# An antibody Fv against a PEBP-like protein from Penicillium

An arginine on a surface loop was the most distinctive residue of this site on the target, a PEBP-like protein from Penicillium. The site also took in the target's greasy N-terminal helix, its C-terminal tail and a methionine-bearing loop. All structures and binding effects described here were computed predictions, not measurements.

Target sequence: MGILDYIQYGLGRALYPVRGHDSRQIIHHPAFKDVSAPNMLIEAPECGPSGSMMLPKHSGRGEDLLPELRWMPPESNEPVKEYVLICEDIDIPLPLVIHHGLFWAIPPSVTSAVPANVAAKPDVANQRRTDAGWRFIPNPMGTSYGGPAPPFGHGPHRYVFTIIALNDTLQFSEPEKASKDDIKNAMVGKVIGWGQWIGVFERIWGA

Starting Fv: VH: EVQLVQSGAEVKKPGASVKVSCKASGFNIASFIIHWVRQRPGQGLEWIGWILQKFGATMFDPKFQGKARITVDASISTAYLELSRLRSDDTAVYYCSRSTLSYWGQGTLVTVSS VL: AVVMTQTPLSLPVTLGQPASISCKSSQSLLASDGYNELNWFQQRPGQSPKRLIYLASDRVSGVPDRFSGSGSGTDFTLKISRVEAEDLGVYYCWQNFQEPYTFGQGTKLEIK

Predicted structure:
Amino acid sequence: MGILDYIQYGLGRALYPVRGHDSRQIIHHPAFKDVSAPNMLIEAPECGPSGSMMLPKHSGRGEDLLPELRWMPPESNEPVKEYVLICEDIDIPLPLVIHHGLFWAIPPSVTSAVPANVAAKPDVANQRRTDAGWRFIPNPMGTSYGGPAPPFGHGPHRYVFTIIALNDTLQFSEPEKASKDDIKNAMVGKVIGWGQWIGVFERIWGA
Amino acid sequence: EVQLVQSGAEVKKPGASVKVSCKASGFNIASFIIHWVRQRPGQGLEWIGWILQKFGATMFDPKFQGKARITVDASISTAYLELSRLRSDDTAVYYCSRSTLSYWGQGTLVTVSS
Amino acid sequence: AVVMTQTPLSLPVTLGQPASISCKSSQSLLASDGYNELNWFQQRPGQSPKRLIYLASDRVSGVPDRFSGSGSGTDFTLKISRVEAEDLGVYYCWQNFQEPYTFGQGTKLEIK
Repeated sequence: MGILDYIQYGLGRALYPVRGHDSRQIIHHPAFKDVSAPNMLIEAPECGPSGSMMLPKHSGRGEDLLPELRWMPPESNEPVKEYVLICEDIDIPLPLVIHHGLFWAIPPSVTSAVPANVAAKPDVANQRRTDAGWRFIPNPMGTSYGGPAPPFGHGPHRYVFTIIALNDTLQFSEPEKASKDDIKNAMVGKVIGWGQWIGVFERIWGA
Repeated sequence: EVQLVQSGAEVKKPGASVKVSCKASGFNIASFIIHWVRQRPGQGLEWIGWILQKFGATMFDPKFQGKARITVDASISTAYLELSRLRSDDTAVYYCSRSTLSYWGQGTLVTVSS
Repeated sequence: AVVMTQTPLSLPVTLGQPASISCKSSQSLLASDGYNELNWFQQRPGQSPKRLIYLASDRVSGVPDRFSGSGSGTDFTLKISRVEAEDLGVYYCWQNFQEPYTFGQGTKLEIK
């Protein structure tokens, strides 16, 4: 419990009401207008049903490991051509949503993700690729994926893992420079399905 | 992938200063705590201090207060340890590390001798 | 400052046998969320330290399961169920509960 933890606690308590940014999630972007309800199953077997607590190894207290995720393709008349996977913290103590991970160019044959899939060694990270060959958008901390690290005293944070199925690939002239907004805009007209799993993590003061 | 790559070995005379660098890749150096740790020849590990650049905050072990200075230049993704008024017992390997010492640089040998 | 005391400082071992290292802190390392802020590191000869255990008992991914950490409050233990040649080196406990963060003195694990 360093001095920064005590500062976090004071700020977390003061900013407790700043949370619940559900309407700012990626699924509320116009790209999802034709798929207003989820139609894909996604699970995290290490953690349990959606709404389960994430384990210490998944968090900033431990190793920032992506929880194992498994999904099924949407039931759709159109074949999947690409998946996008995003993890959003919707309870941060600011009036915005940040991503902890955003991966695109995931092949349609892929229906699971593990920590090794999102790792990025230096030789591929400059191309914004993971070791599995997926593309990624760095999170605000500059990593491909970061685990939960909510402030002490701010209450539980929801980490929303959204899997998105596209009927066409995302194409950019400079894919290594694509932004989160570029991904959202390029998905317009291509989203055929999505699903969510929600992990929870909290740092309780006085436990 | 997180990497921390440090500057090369230094040889200094007593009374001089040295500035050791630690270049980070795979993360935004300003957003993470960076530690410096010392290991004198044949001795154990000693924590020197940390910096969290985004808050402009540093903390030092009292025995290094006024001796060590830790800075970050985020534009080149590099942390620095500066040691002043070097003595022969400052001869050591100096390591940078991140967060809860989960990633380590390769170490920098600083030798202080006349 | 929190004083971290390791015993023994030198631990001669026979390959294939268990090893146990004690670390005691001068004050409790139990954080307000119920986790102990105690870590174990391995330093092989000529190498940087490597974290093995965090939060007293959680093994870093990729660390062999023959390593285990236990304890709470002020008393902590690192165990190696069957020592292999690659396990030789120096082991440190480290607390990040209260600045200044402090290491134990180290325990040198070496062949008999």

Residues are numbered sequentially along each chain, not by an antibody scheme. Each variant was built on the template, the best design at that point, and compared with it.

## CDR-L1, CDR-H1 and the rim

The first variant combined heavy-chain F55Y with light-chain A31T+S32G. Heavy-chain F55 had no steady contact, light-chain A31 grazed target M1, and light-chain S32 lay against target W205 and made a backbone hydrogen bond with A207. The combination was predicted to bind better and became the template.

Y55 still had no steady partner, but T31 packed on target M1 and the G32 backbone bonded to target G206. Light-chain D33 gained packing and a hydrogen bond at target I204, heavy-chain F32 reached target T143, and light-chain E37 was no longer near the like charge of target D5. CDR-L1 may have settled more comfortably against the tail, though no single swap could be credited.

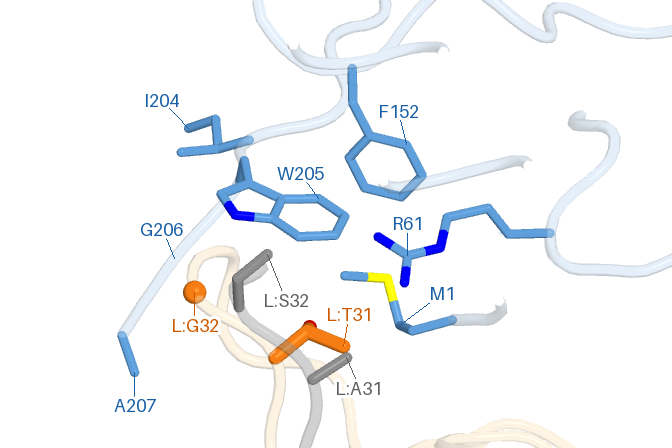
Light-chain A31T+S32G near target M1, W205, G206 and A207, with old side chains gray, new ones orange and target residues blue. Throughout, dashed lines are the polar contacts of just the one model drawn; the description keeps to bonds found in a majority of the models.

Heavy-chain F32I replaced a ring that rested on target M141 and T143. This swap was predicted to diminish binding. Isoleucine kept M141 but lost T143, suggesting that a shorter, branched side chain could not span both.

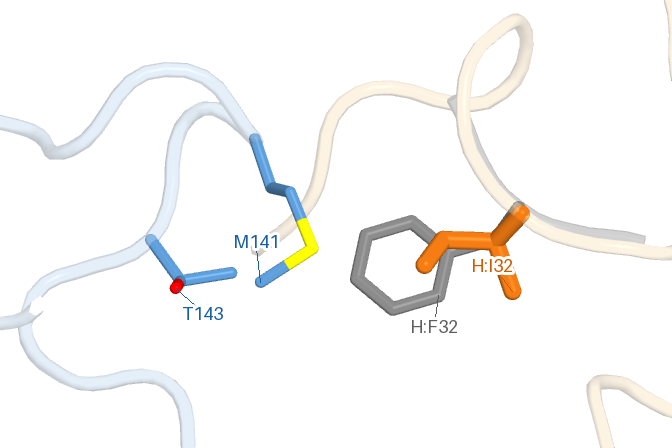
Heavy-chain F32I beside target M141 and T143.

Heavy-chain T58E put a charge on a CDR-H2 position with no steady target contact. The predicted effect was neutral, and the template stood. The glutamate found no partner either, which probably explained the indifference.

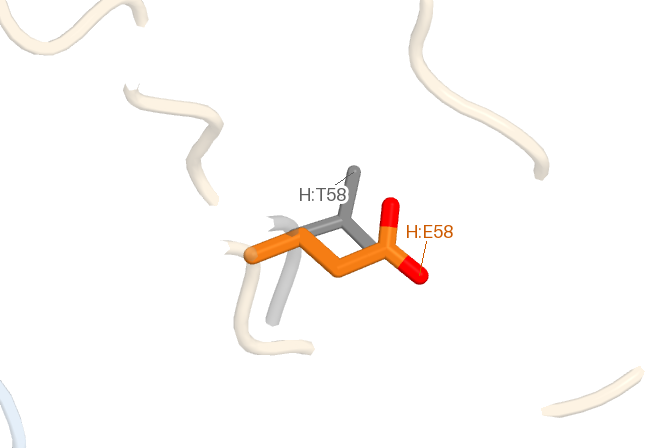
Heavy-chain T58E, with no target residue close enough to draw.

Light-chain D58G removed a side chain that only brushed target P56. It was predicted to be harmless, though not worth keeping. Glycine made no steady contact, so the aspartate had apparently contributed little.

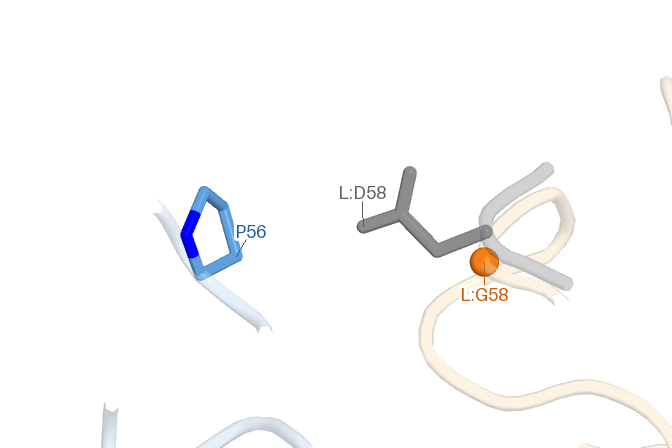
Light-chain D58G near target P56.

## Around the target's N-terminus

In CDR-H2, heavy-chain L52H exchanged a leucine that packed on target L4. The variant was predicted to boost binding and took over as the template. Histidine still lay against L4, and heavy-chain Y55 now joined it there. The flat imidazole may have left room for the tyrosine to close on this hydrophobic helix.

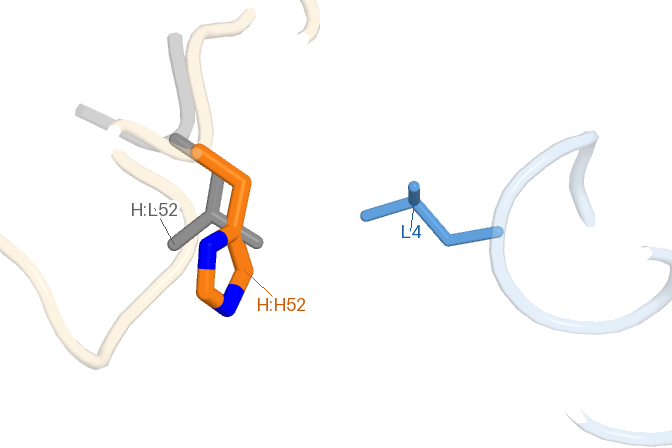
Heavy-chain L52H against target L4.

Light-chain F97Y added a hydroxyl to a CDR-L3 residue that packed on target M1 and shared a backbone hydrogen bond with it. Binding was predicted to stay about the same, and the swap was dropped. Tyrosine only skimmed target M1 and G2, and heavy-chain Q3 left target P122. The contacts did not explain why these losses cost so little.

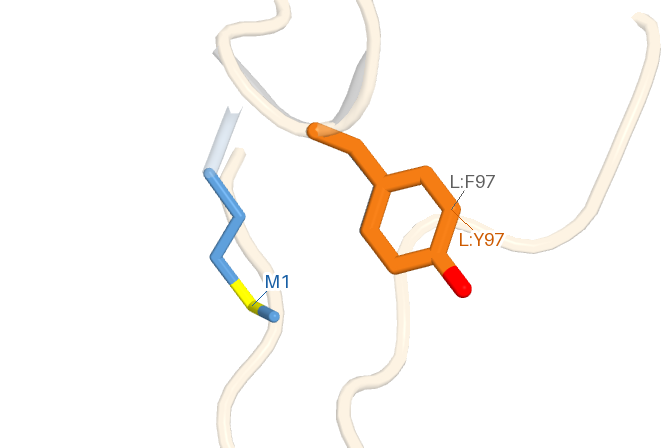
Light-chain F97Y beside target M1.

## The target's R61–E63 loop

Light-chain D33N neutralized an aspartate that formed a salt bridge with target R61, packed on I204 and hydrogen-bonded to the I204 backbone. The result was predicted to bind far worse. Asparagine bonded to the backbones of target E202 and I204 and packed on R203 and I204, but the salt bridge was gone, as was the packing of light-chain Y35 on R61. Since the two side chains are nearly the same shape, charge was the likely difference: extra neutral contacts did not replace an ion pair.

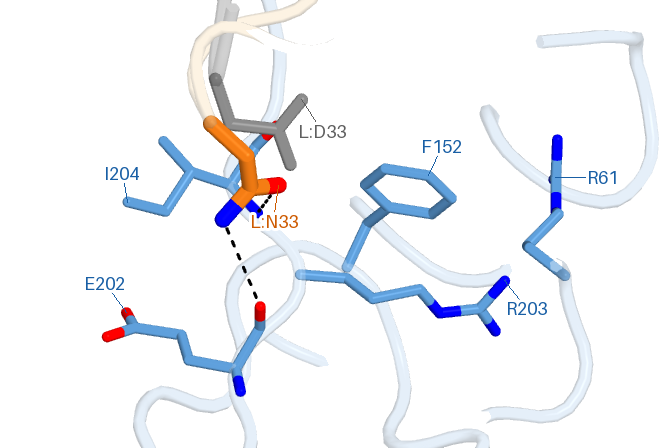
Light-chain D33N among target R61, E202, R203 and I204.

Light-chain S61P changed a CDR-L2 serine that hydrogen-bonded to target E63 through both its backbone and its side chain. This was predicted to be very harmful. Proline packed on target E63 and L65 but made neither bond. Light-chain Y54 also lost its bond to E63, while light-chain R51 traded the target G62 backbone for a salt bridge with E63. Proline has no amide hydrogen to donate, and its absence probably unsettled the whole network.

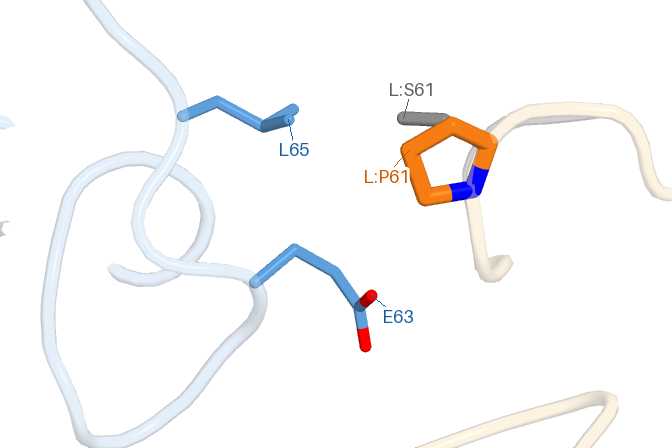
Light-chain S61P next to target E63 and L65.

## CDR-H2 and the light-chain loops

Heavy-chain K54L replaced a lysine that had no steady contact with the target. The swap was predicted to be helpful, and the template was updated to include it. Leucine made no steady contact either, but its neighbor Y55 now packed on target I7 and hydrogen-bonded to Q8, while light-chain N96 lost a backbone bond with target M1. The benefit seemed indirect, perhaps through a CDR-H2 shape that presented the tyrosine better to the helix.

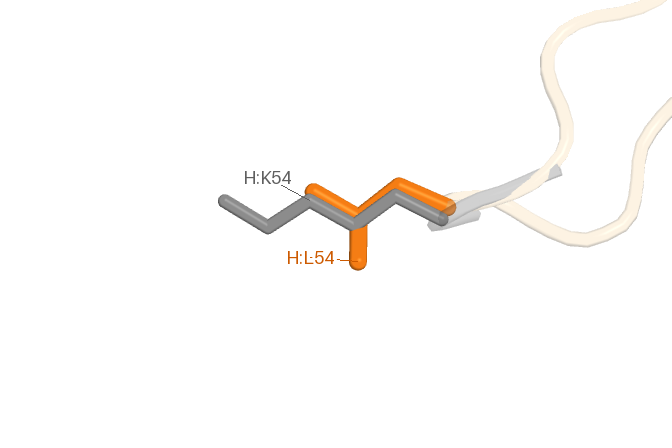
Heavy-chain K54L, with no target residue near enough to be shown.

Light-chain T31F enlarged a residue that packed only on target M1. Predicted binding hardly moved, so threonine stayed. The ring touched target M1, F152, W205 and G206, and light-chain E37 and N96 picked up contacts with M1, but light-chain D33 lost its bond to the target I204 backbone. The gains and the loss may have canceled.

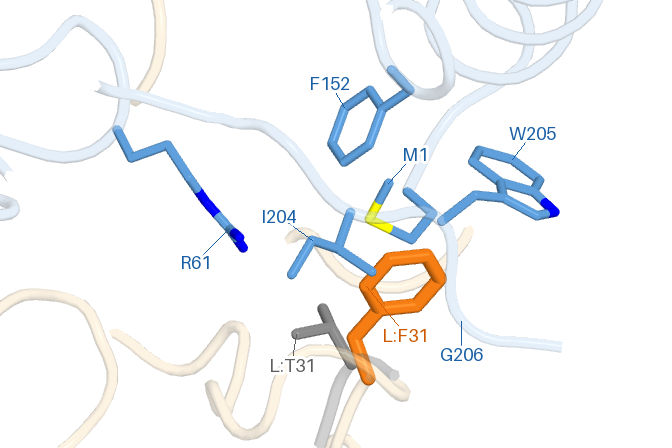
Light-chain T31F among target M1, F152, I204, W205 and G206.

Light-chain E99W replaced a glutamate that sat on target G2 and hydrogen-bonded to the I3 backbone. It was predicted to diminish binding sharply. Tryptophan kept only the G2 contact, and heavy-chain Q3, F32 and Y55 lost target P122, T143 and I7, respectively. A carboxylate suits the exposed amides at the start of a helix, whereas the bulky indole could not accept that bond and may have nudged the whole Fv.

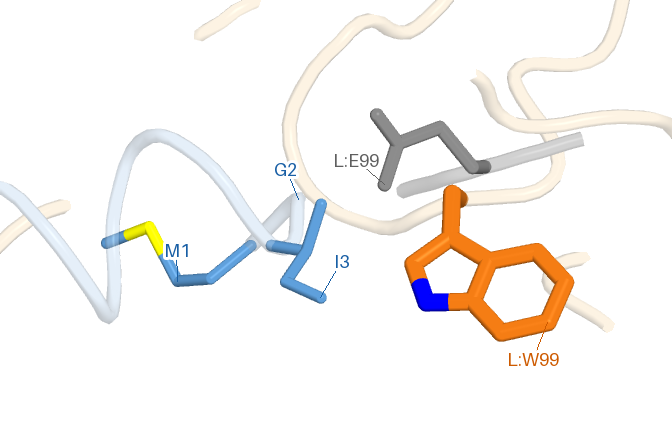
Light-chain E99W at target M1, G2 and I3.

Light-chain L55S shrank a leucine that by then only lightly touched target P56 and R61. The variant was predicted to bind worse. Serine just grazed R61, and although light-chain N96 regained its bond with target M1, light-chain D33 lost its bond to target I204 and heavy-chain Y55 left target I7. The leucine may have supported the pose more than its faint contacts implied.

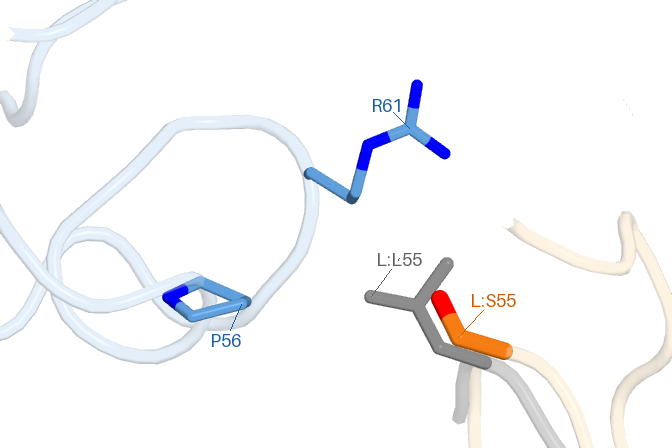
Light-chain L55S near target P56 and R61.

## The M141 and E63 flanks

Heavy-chain G26Q added a side chain where glycine skirted target G142 and T143. It was predicted to make no real difference and was not carried forward. Glutamine came near target A120, P122 and A125 as well, but all its contacts were glancing, probably too loose to matter.

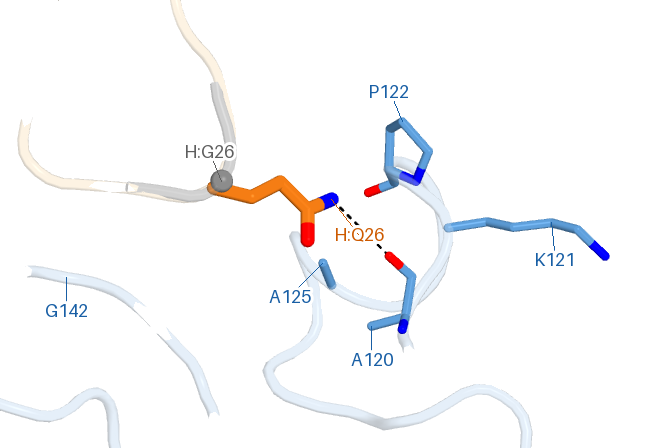
Heavy-chain G26Q near target A120, P122, A125 and G142.

Heavy-chain F32G was paired with light-chain E37D+Y101D. Heavy-chain F32 covered target M141 and T143, light-chain E37 formed a salt bridge with target R61, and light-chain Y101 brushed target G2. Together the swaps were predicted to be severely harmful.

D37 kept the salt bridge, but G32 and D101 had no steady contacts. The pose shifted, with heavy-chain Y55 losing target I7 and Q8 and heavy-chain M59 losing target I3. Removing the F32 ring was a plausible contributor, given F32I, but the blame could not be divided among the three.

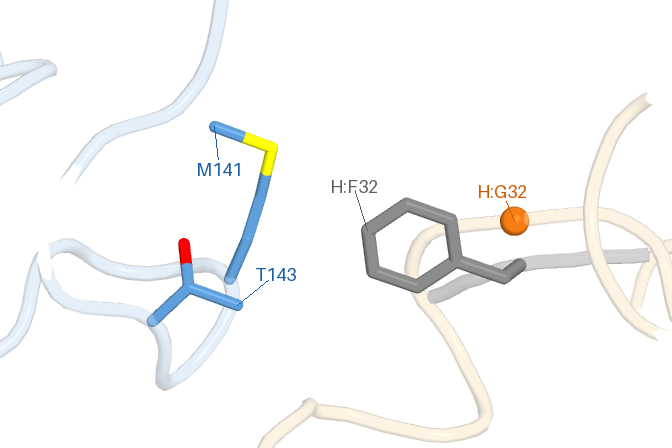
Heavy-chain F32G beside target M141 and T143.

Light-chain S61L revisited the serine with two hydrogen bonds to target E63. This swap was predicted to be harmless, with no gain to justify keeping it. Leucine gave up the side-chain bond, retained the backbone bond and packed on target L65. Set beside S61P, this suggested that the backbone amide mattered more than the hydroxyl.

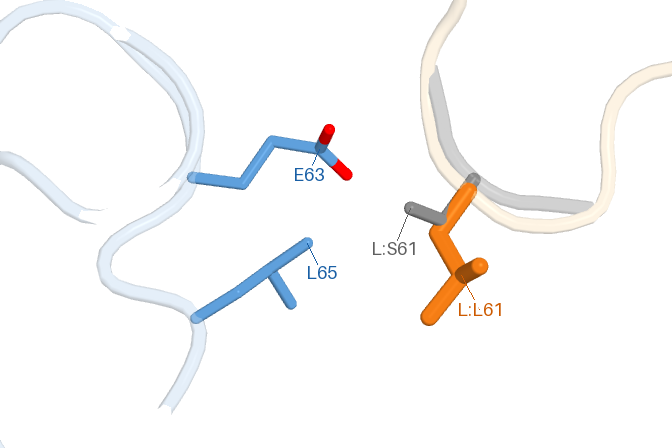
Light-chain S61L next to target E63 and L65.

## What the target wanted

The best design carried heavy-chain L52H+K54L+F55Y and light-chain A31T+S32G. It was predicted to bind far better than the start, with a confidently modelled interface.

Final Fv: VH: EVQLVQSGAEVKKPGASVKVSCKASGFNIASFIIHWVRQRPGQGLEWIGWIHQLYGATMFDPKFQGKARITVDASISTAYLELSRLRSDDTAVYYCSRSTLSYWGQGTLVTVSS VL: AVVMTQTPLSLPVTLGQPASISCKSSQSLLTGDGYNELNWFQQRPGQSPKRLIYLASDRVSGVPDRFSGSGSGTDFTLKISRVEAEDLGVYYCWQNFQEPYTFGQGTKLEIK

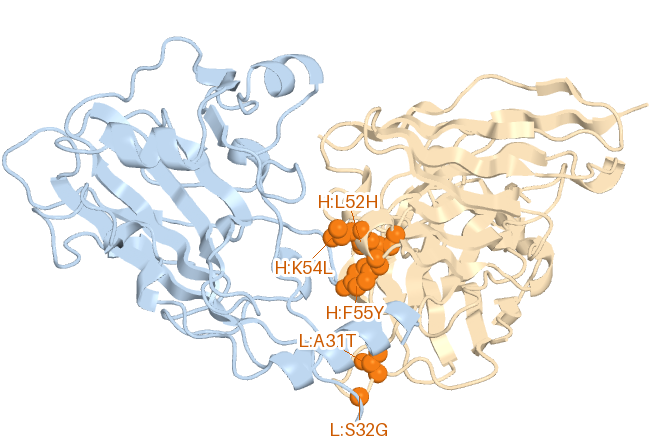
The final complex, with the target pale blue, the binder pale orange and side chains that differ from the start as orange spheres.

On the light chain, the predictions favored an acid at 33 facing target R61, alongside the salt bridge from E37, and a glutamate at 99 accepting a bond from the target I3 backbone. Position 61 needed a free backbone amide for target E63, and 55 did better with leucine than serine.

On the heavy chain, they favored an aromatic ring at 32 across target M141 and T143. The target's helix from I3 to Q8 was best covered by H52 and Y55, with leucine at 54, beside the untested I33, W50 and M59.

Heavy-chain 26 and 58 and light-chain 31, 58 and 97 tolerated change without further predicted gain. The swaps to avoid were those that neutralized light-chain D33, put proline at light-chain 61 or tryptophan at light-chain 99, or shrank heavy-chain F32 or light-chain L55.